# Reading a minibinder interface, edit by edit

The starting design is a helical minibinder of 68 residues, set against an HTH LytTR-type domain-containing protein from Planococcaceae.

Target: MEQLTASRFLTVRQEEDWKPLRLSAITHVESLHKKTWVYADGEAYSVSHPLKDLERRLPEDFVRIHRSFIVNLLAVERITRDLASNLVMVLVDGSELPVGQSYVAEVKRVLGM

Starting design: MYEILRDAYEVLMDPSVLSGSLRSVLVFVVARRLGEEAGRRLREEMKRDARLRRAFFAGYRAVAEELQ

This is the structural model for those sequences.
Amino acid sequence: MEQLTASRFLTVRQEEDWKPLRLSAITHVESLHKKTWVYADGEAYSVSHPLKDLERRLPEDFVRIHRSFIVNLLAVERITRDLASNLVMVLVDGSELPVGQSYVAEVKRVLGM
Amino acid sequence: MYEILRDAYEVLMDPSVLSGSLRSVLVFVVARRLGEEAGRRLREEMKRDARLRRAFFAGYRAVAEELQ
Repeated sequence: MEQLTASRFLTVRQEEDWKPLRLSAITHVESLHKKTWVYADGEAYSVSHPLKDLERRLPEDFVRIHRSFIVNLLAVERITRDLASNLVMVLVDGSELPVGQSYVAEVKRVLGM
Repeated sequence: MYEILRDAYEVLMDPSVLSGSLRSVLVFVVARRLGEEAGRRLREEMKRDARLRRAFFAGYRAVAEELQ
């Protein structure tokens, strides 16, 4: 029995149904034009919660890295820099997410950088 | 392709429409414009092809940025 993190879910809508997403399946969350998108298993799900609510409710593996992004640290493949020397999270699904300047100090603290 | 993505944006921005996956909204829009068989084909193609799903996400993002 995997007792660690698999007992938690974030429930989303899919067509006429509700679908409980395992938190471990979520790579990142994005605020895009008044909608919050949860990315899991290669799909994007719109949810009603703003990022600030999800940031408070999601476990510590989920870190706000930008005003528009929360990332699941367990889905991060590597952290790199772009041409302007800004930190970028490269995720296992190929997504590349910028770390906002006001988030850099906290991100470095969480990751022991 | 632009018209499909614009319709999807309008559906998703309508406060009376319940939230859902981008794939389900795209399938709905395609079915409405091009018929149920076209919608069904898109659903199956997107379910098995991650590159196609990523292309639709990128296209949707670009259209949403333009229309905001």

Every structure and outcome here comes from computation, with nothing measured at the bench.

The binder lies across the target's strands and adjoining loops. Its first helix meets target K35 and W37, while the following loop and the start of helix 2 form backbone hydrogen bonds with target S46 and A44. Helix 4 runs from target G42 to H33. Binder R23, R43 and R61 form salt bridges with target E43, E15 and E30, respectively.

Edits always name binder residues. Each candidate is built from and compared with the current lead, the best design so far.

## 1. S19Y

Q: What does S19Y do in the loop after helix 1?

A: It gives a poorer predicted binder. Serine rests against target S46, whereas the tyrosine version has no reliable placement. The ring may be too bulky here.

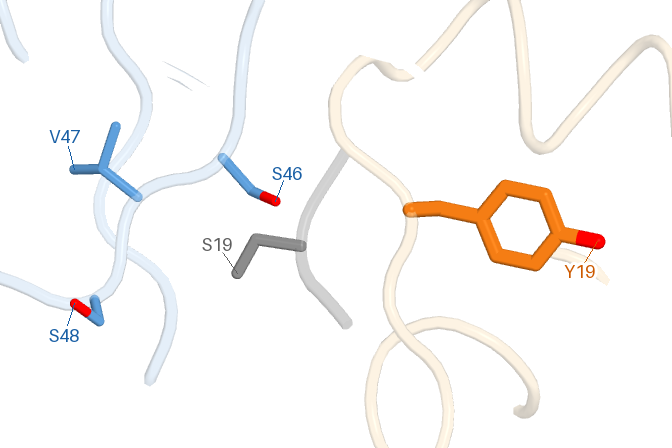
S19Y near target S46, V47 and S48, with the old side chain gray, the new one orange and target residues blue. Here and below, any dashes link polar atoms that lie close in one sampled model; some don't hold up in repeat predictions, and the text doesn't count them.

## 2. S19D

Q: How does S19D fare at the same spot?

A: Predicted binding is about unchanged, so the starting design remains the current lead. Aspartate keeps the contact with target S46, hydrogen-bonds to it and to the S48 backbone, and touches V47. Burying a charge costs hydration, which may offset these additions.

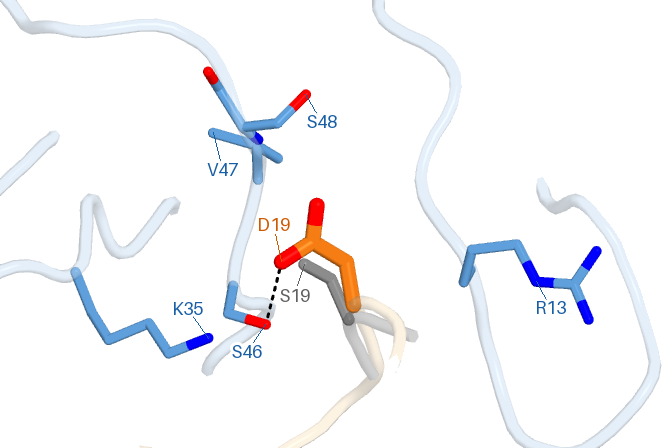
S19D beside target S46, V47 and S48.

## 3. S21Y

Q: What about S21Y, further along the loop?

A: This is a much poorer predicted binder. Serine sits against target Y45, and with tyrosine the pose becomes uncertain. Perhaps there is no room for another ring.

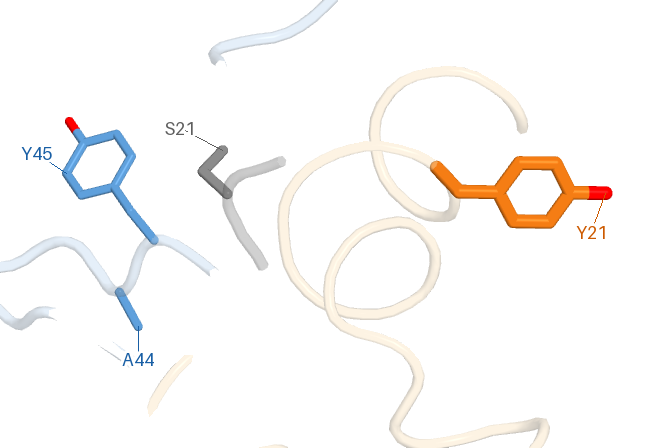
S21Y, overlaid on the earlier pose, near target A44 and Y45.

## 4. M13V

Q: How does helix 1 take M13V?

A: The candidate is a poorer predicted binder. Methionine lies along target K34 and K35, but the valine version cannot be placed with confidence. Shorter and branched, valine may miss the lysines' hydrocarbon stems.

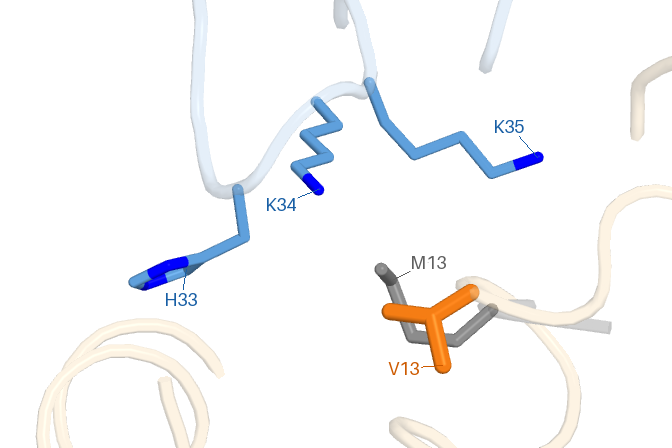
M13V beside target H33, K34 and K35.

## 5. R43D, Y60K, R61Q

Q: What follows from combining R43D, Y60K and R61Q?

A: A far poorer predicted binder, with no dependable pose. The edits remove the arginines paired with target E15 and E30, and the ring covering target L32 and W37. Each loss could matter, but their shares cannot be separated.

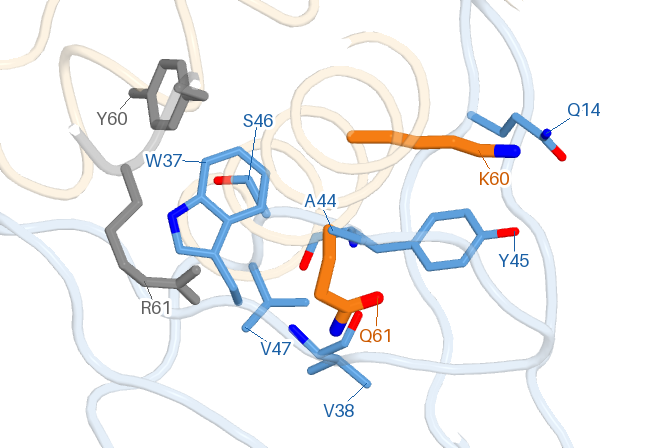
R61Q and Y60K, overlaid on the earlier pose, with target W37, A44 and Y45.

## 6. L18R, S19D, G20D

Q: What happens when the loop takes L18R, S19D and G20D?

A: The result is a much better predicted binder and becomes the current lead. D20 keeps glycine's backbone bond with target S46, while adding contact with Q14 and a hydrogen bond to the E15 backbone. D19 extends to target R13, V47 and S48, hydrogen-bonding to S48, and binder S21 now bonds to target Q14. R18, replacing a leucine that grazes target R13, puts like charges close together.

The wider polar network plausibly explains the gain. S19D alone makes little difference, so the other edits are likely involved, though neither can be singled out.

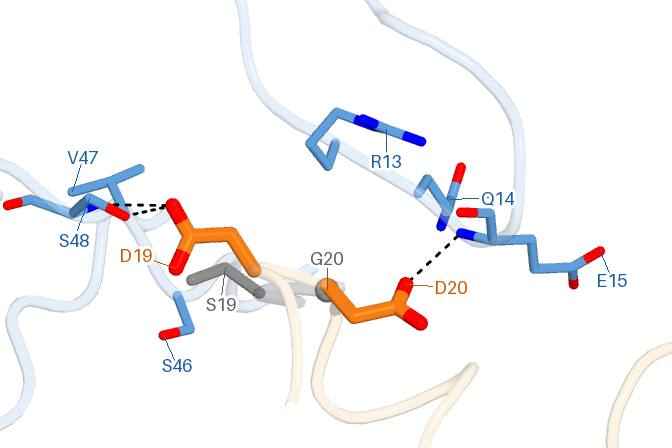
G20D and S19D among target R13, Q14, E15, S46 and S48.

## 7. R61P

Q: What does R61P do in helix 4?

A: It makes a much poorer predicted binder, whose position on the target is unresolved. Arginine pairs with target E30 and leans on L32. Proline has neither its charge nor its reach, and may also kink the helix.

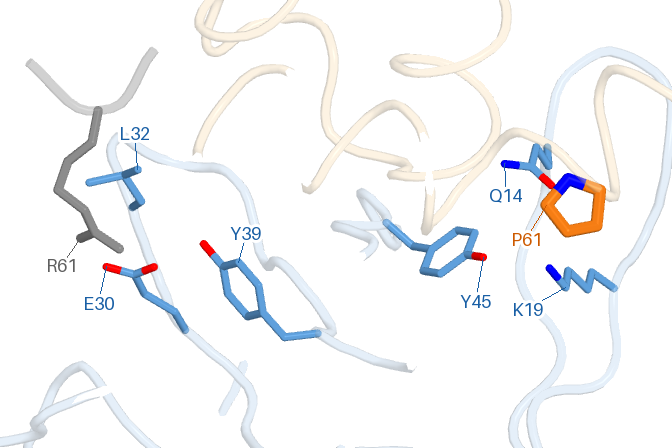
R61P, overlaid on the earlier pose, near target E30, L32 and Y39.

## 8. L12Y, S24R, R53Y

Q: How do L12Y, S24R and R53Y fare together?

A: They yield a far poorer predicted binder that settles on no clear pose. In the current lead, L12 touches target W37 and bonds through its backbone to K35, S24 brushes target Q14 and E15, and R53 bonds to the target's G42 backbone. Crowding is possible, but no single edit can be blamed.

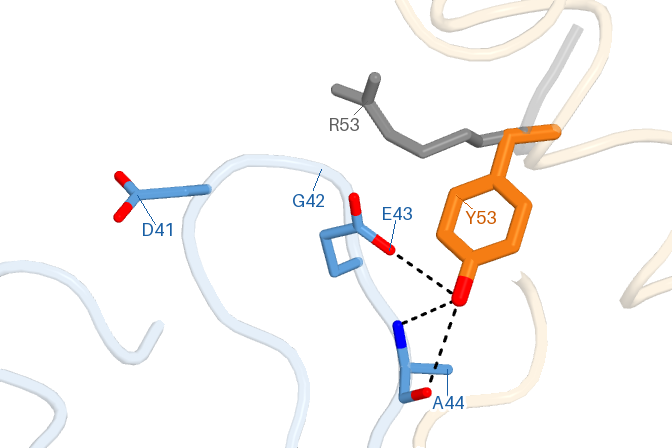
R53Y near target D41, G42, E43 and A44.

## 9. L22F

Q: What comes of L22F at the start of helix 2?

A: A better predicted binder, and it is carried forward. Like leucine, phenylalanine lies against target W37 and shares a backbone bond with A44. Elsewhere, binder R53 stops packing against target G42, binder Y60 leaves target W37, and binder E65 loses its backbone bond to target H33. These contacts do not explain the gain, though an aromatic ring may fit tryptophan more closely.

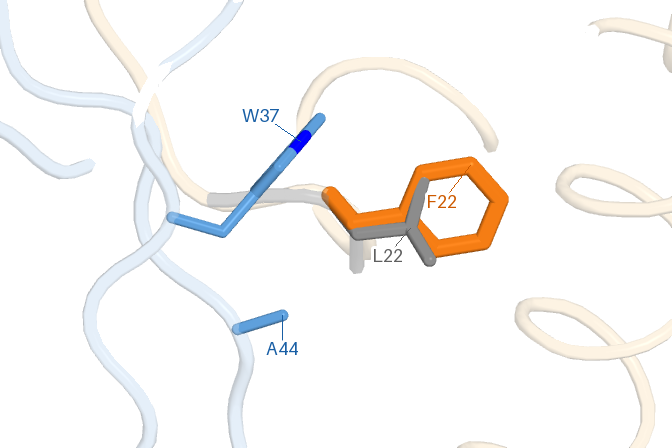
L22F with target W37 and A44.

## 10. E65D

Q: What is the effect of E65D, late in helix 4?

A: This candidate is a better predicted binder and takes over as the current lead. Glutamate only rests against target H33, whereas aspartate hydrogen-bonds to it through both side chain and backbone. The shorter acid seems better spaced for the histidine. Binder D19 also trades packing against target S48 for a bond to S46.

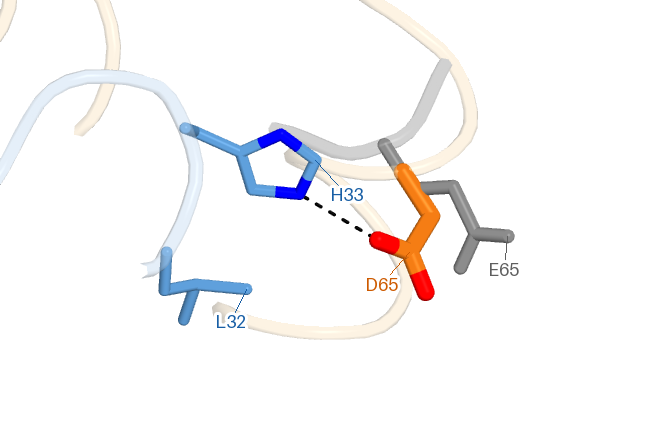
E65D beside target L32 and H33.

## 11. R53I

Q: And R53I, at that helix's other end?

A: Predicted binding hardly moves, and the current lead stays. Arginine here bonds to the backbones of target D41 and G42 and forms a salt bridge with E43. Isoleucine merely touches E43, while binder A50 comes against target G42. The polar contacts appear dispensable, perhaps because water competes for them.

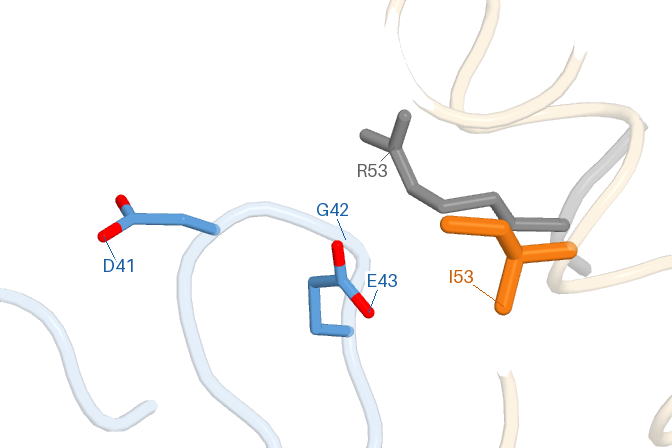
R53I near target D41, G42 and E43.

## 12. A64Y

Q: How does helix 4 take A64Y?

A: It is a much poorer predicted binder. Both residues touch target H33, but with tyrosine, binder D65 loses its backbone bond to H33 and Q68 its hydrogen bond there. Binder M13 also leaves target K35, although R18 gains a bond to the target's E15 backbone. The ring probably wedges this edge apart.

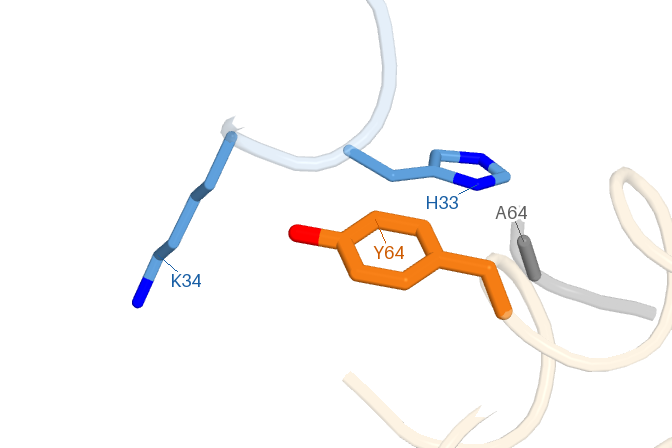
A64Y beside target H33 and K34.

## 13. D19N

Q: What happens when D19N removes a loop charge?

A: The candidate is neither a better nor a poorer predicted binder, and is not kept. Asparagine retains the hydrogen bonds to target S46 and S48 and the contact with V47, losing only the bond to the S48 backbone. The charge seems unnecessary.

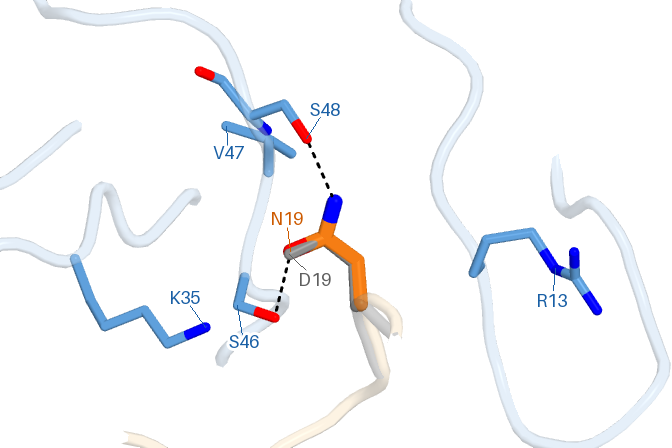
D19N with target S46, V47 and S48.

## 14. D19T

Q: What about D19T?

A: Predicted binding is again level, leaving the current lead in place. Threonine nestles against target S46, V47 and S48 without aspartate's hydrogen bonds, while binder R18 gains a bond to the target's E15 backbone. Those particular bonds at position 19 appear optional.

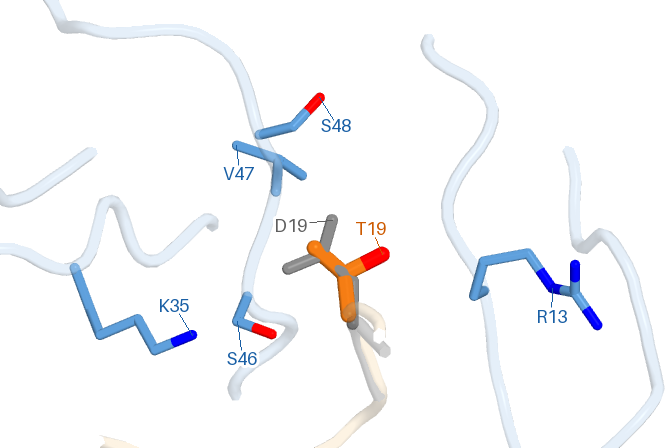
D19T against target S46, V47 and S48.

## 15. D19I

Q: And D19I?

A: This one is a far poorer predicted binder. Isoleucine keeps no lasting contact with the target, and a new bond from binder S24 to the target's E15 backbone does not compensate. Since serine, aspartate, asparagine and threonine are tolerated and tyrosine is not, the site seems to prefer small, polar side chains.

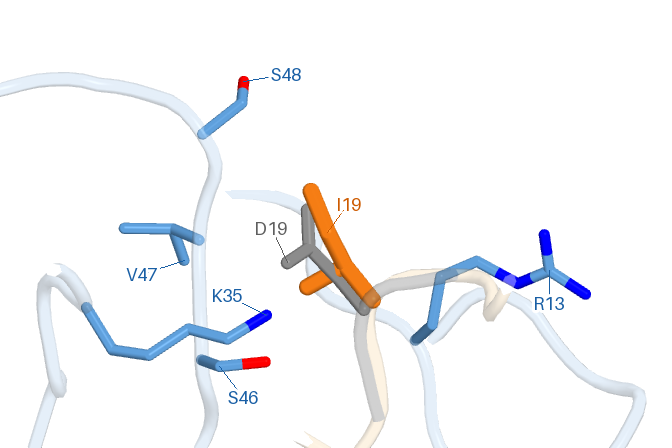
D19I near target S46, V47 and S48.

## 16. L12G

Q: What does L12G do in helix 1?

A: A much poorer predicted binder results. The backbone bond to target K35 survives, but leucine's contact with W37 goes. Binder Y60 now touches target W37 and R18 bonds to the target's E15 backbone, while R53 loses its bond to target D41. Lost hydrophobic cover and a looser helix are both plausible causes.

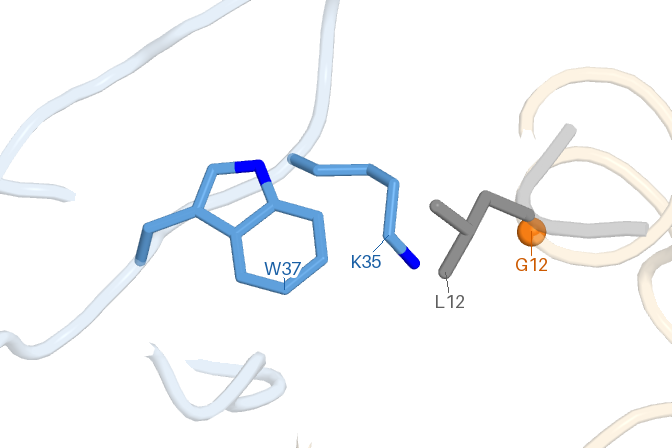
L12G beside target K35 and W37.

## 17. D19Q, F22T, R53T

Q: What do D19Q, F22T and R53T produce together?

A: A far poorer predicted binder, with no trustworthy placement. The edits lengthen the residue facing target S46 and S48, remove the ring against W37, and drop the arginine reaching D41, G42 and E43. Losing the ring is a reasonable suspect, but it is not tested alone.

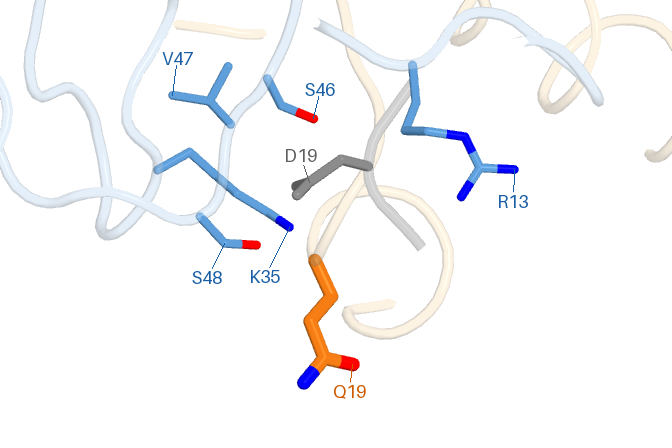
D19Q, overlaid on the earlier pose, near target S46, V47 and S48.

## What this target wants

The best design overall is candidate 10, carrying L18R, S19D, G20D, L22F and E65D. It is a far better predicted binder than the start, with a confidently modelled interface.

Final design: MYEILRDAYEVLMDPSVRDDSFRSVLVFVVARRLGEEAGRRLREEMKRDARLRRAFFAGYRAVADELQ

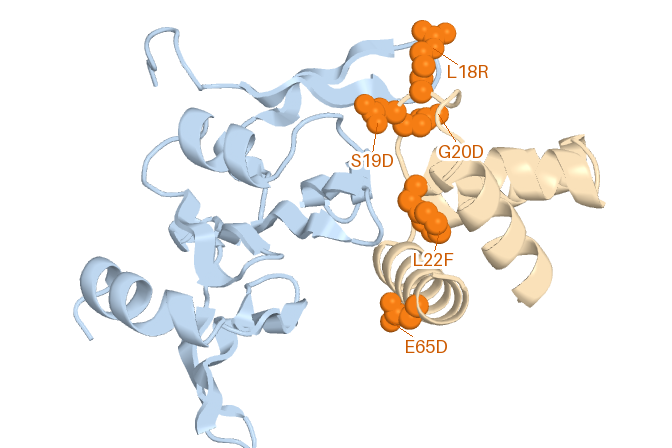
The final complex, with the target pale blue, the binder pale orange and side chains that differ from the start as orange spheres.

The predictions favor hydrophobic cover for target W37, supplied by binder L12, F22 and F57, with the long M13 against target K35. They favor a polar loop along target Q14, E15 and S46 to S48, with a small polar residue at binder position 19, serine at 21, and backbone bonds from positions 20 and 22. R18 and D20 are supported only as part of a group.

At target H33, the predictions prefer small A64 and short, hydrogen-bonding D65 on the binder. Binder R23, R43 and R61 pair with target glutamates, though no edit isolates the value of those charges, and position 53 tolerates isoleucine.

They argue against tyrosine at binder positions 19, 21 and 64, isoleucine at 19, glycine at 12, valine at 13 and proline at 61.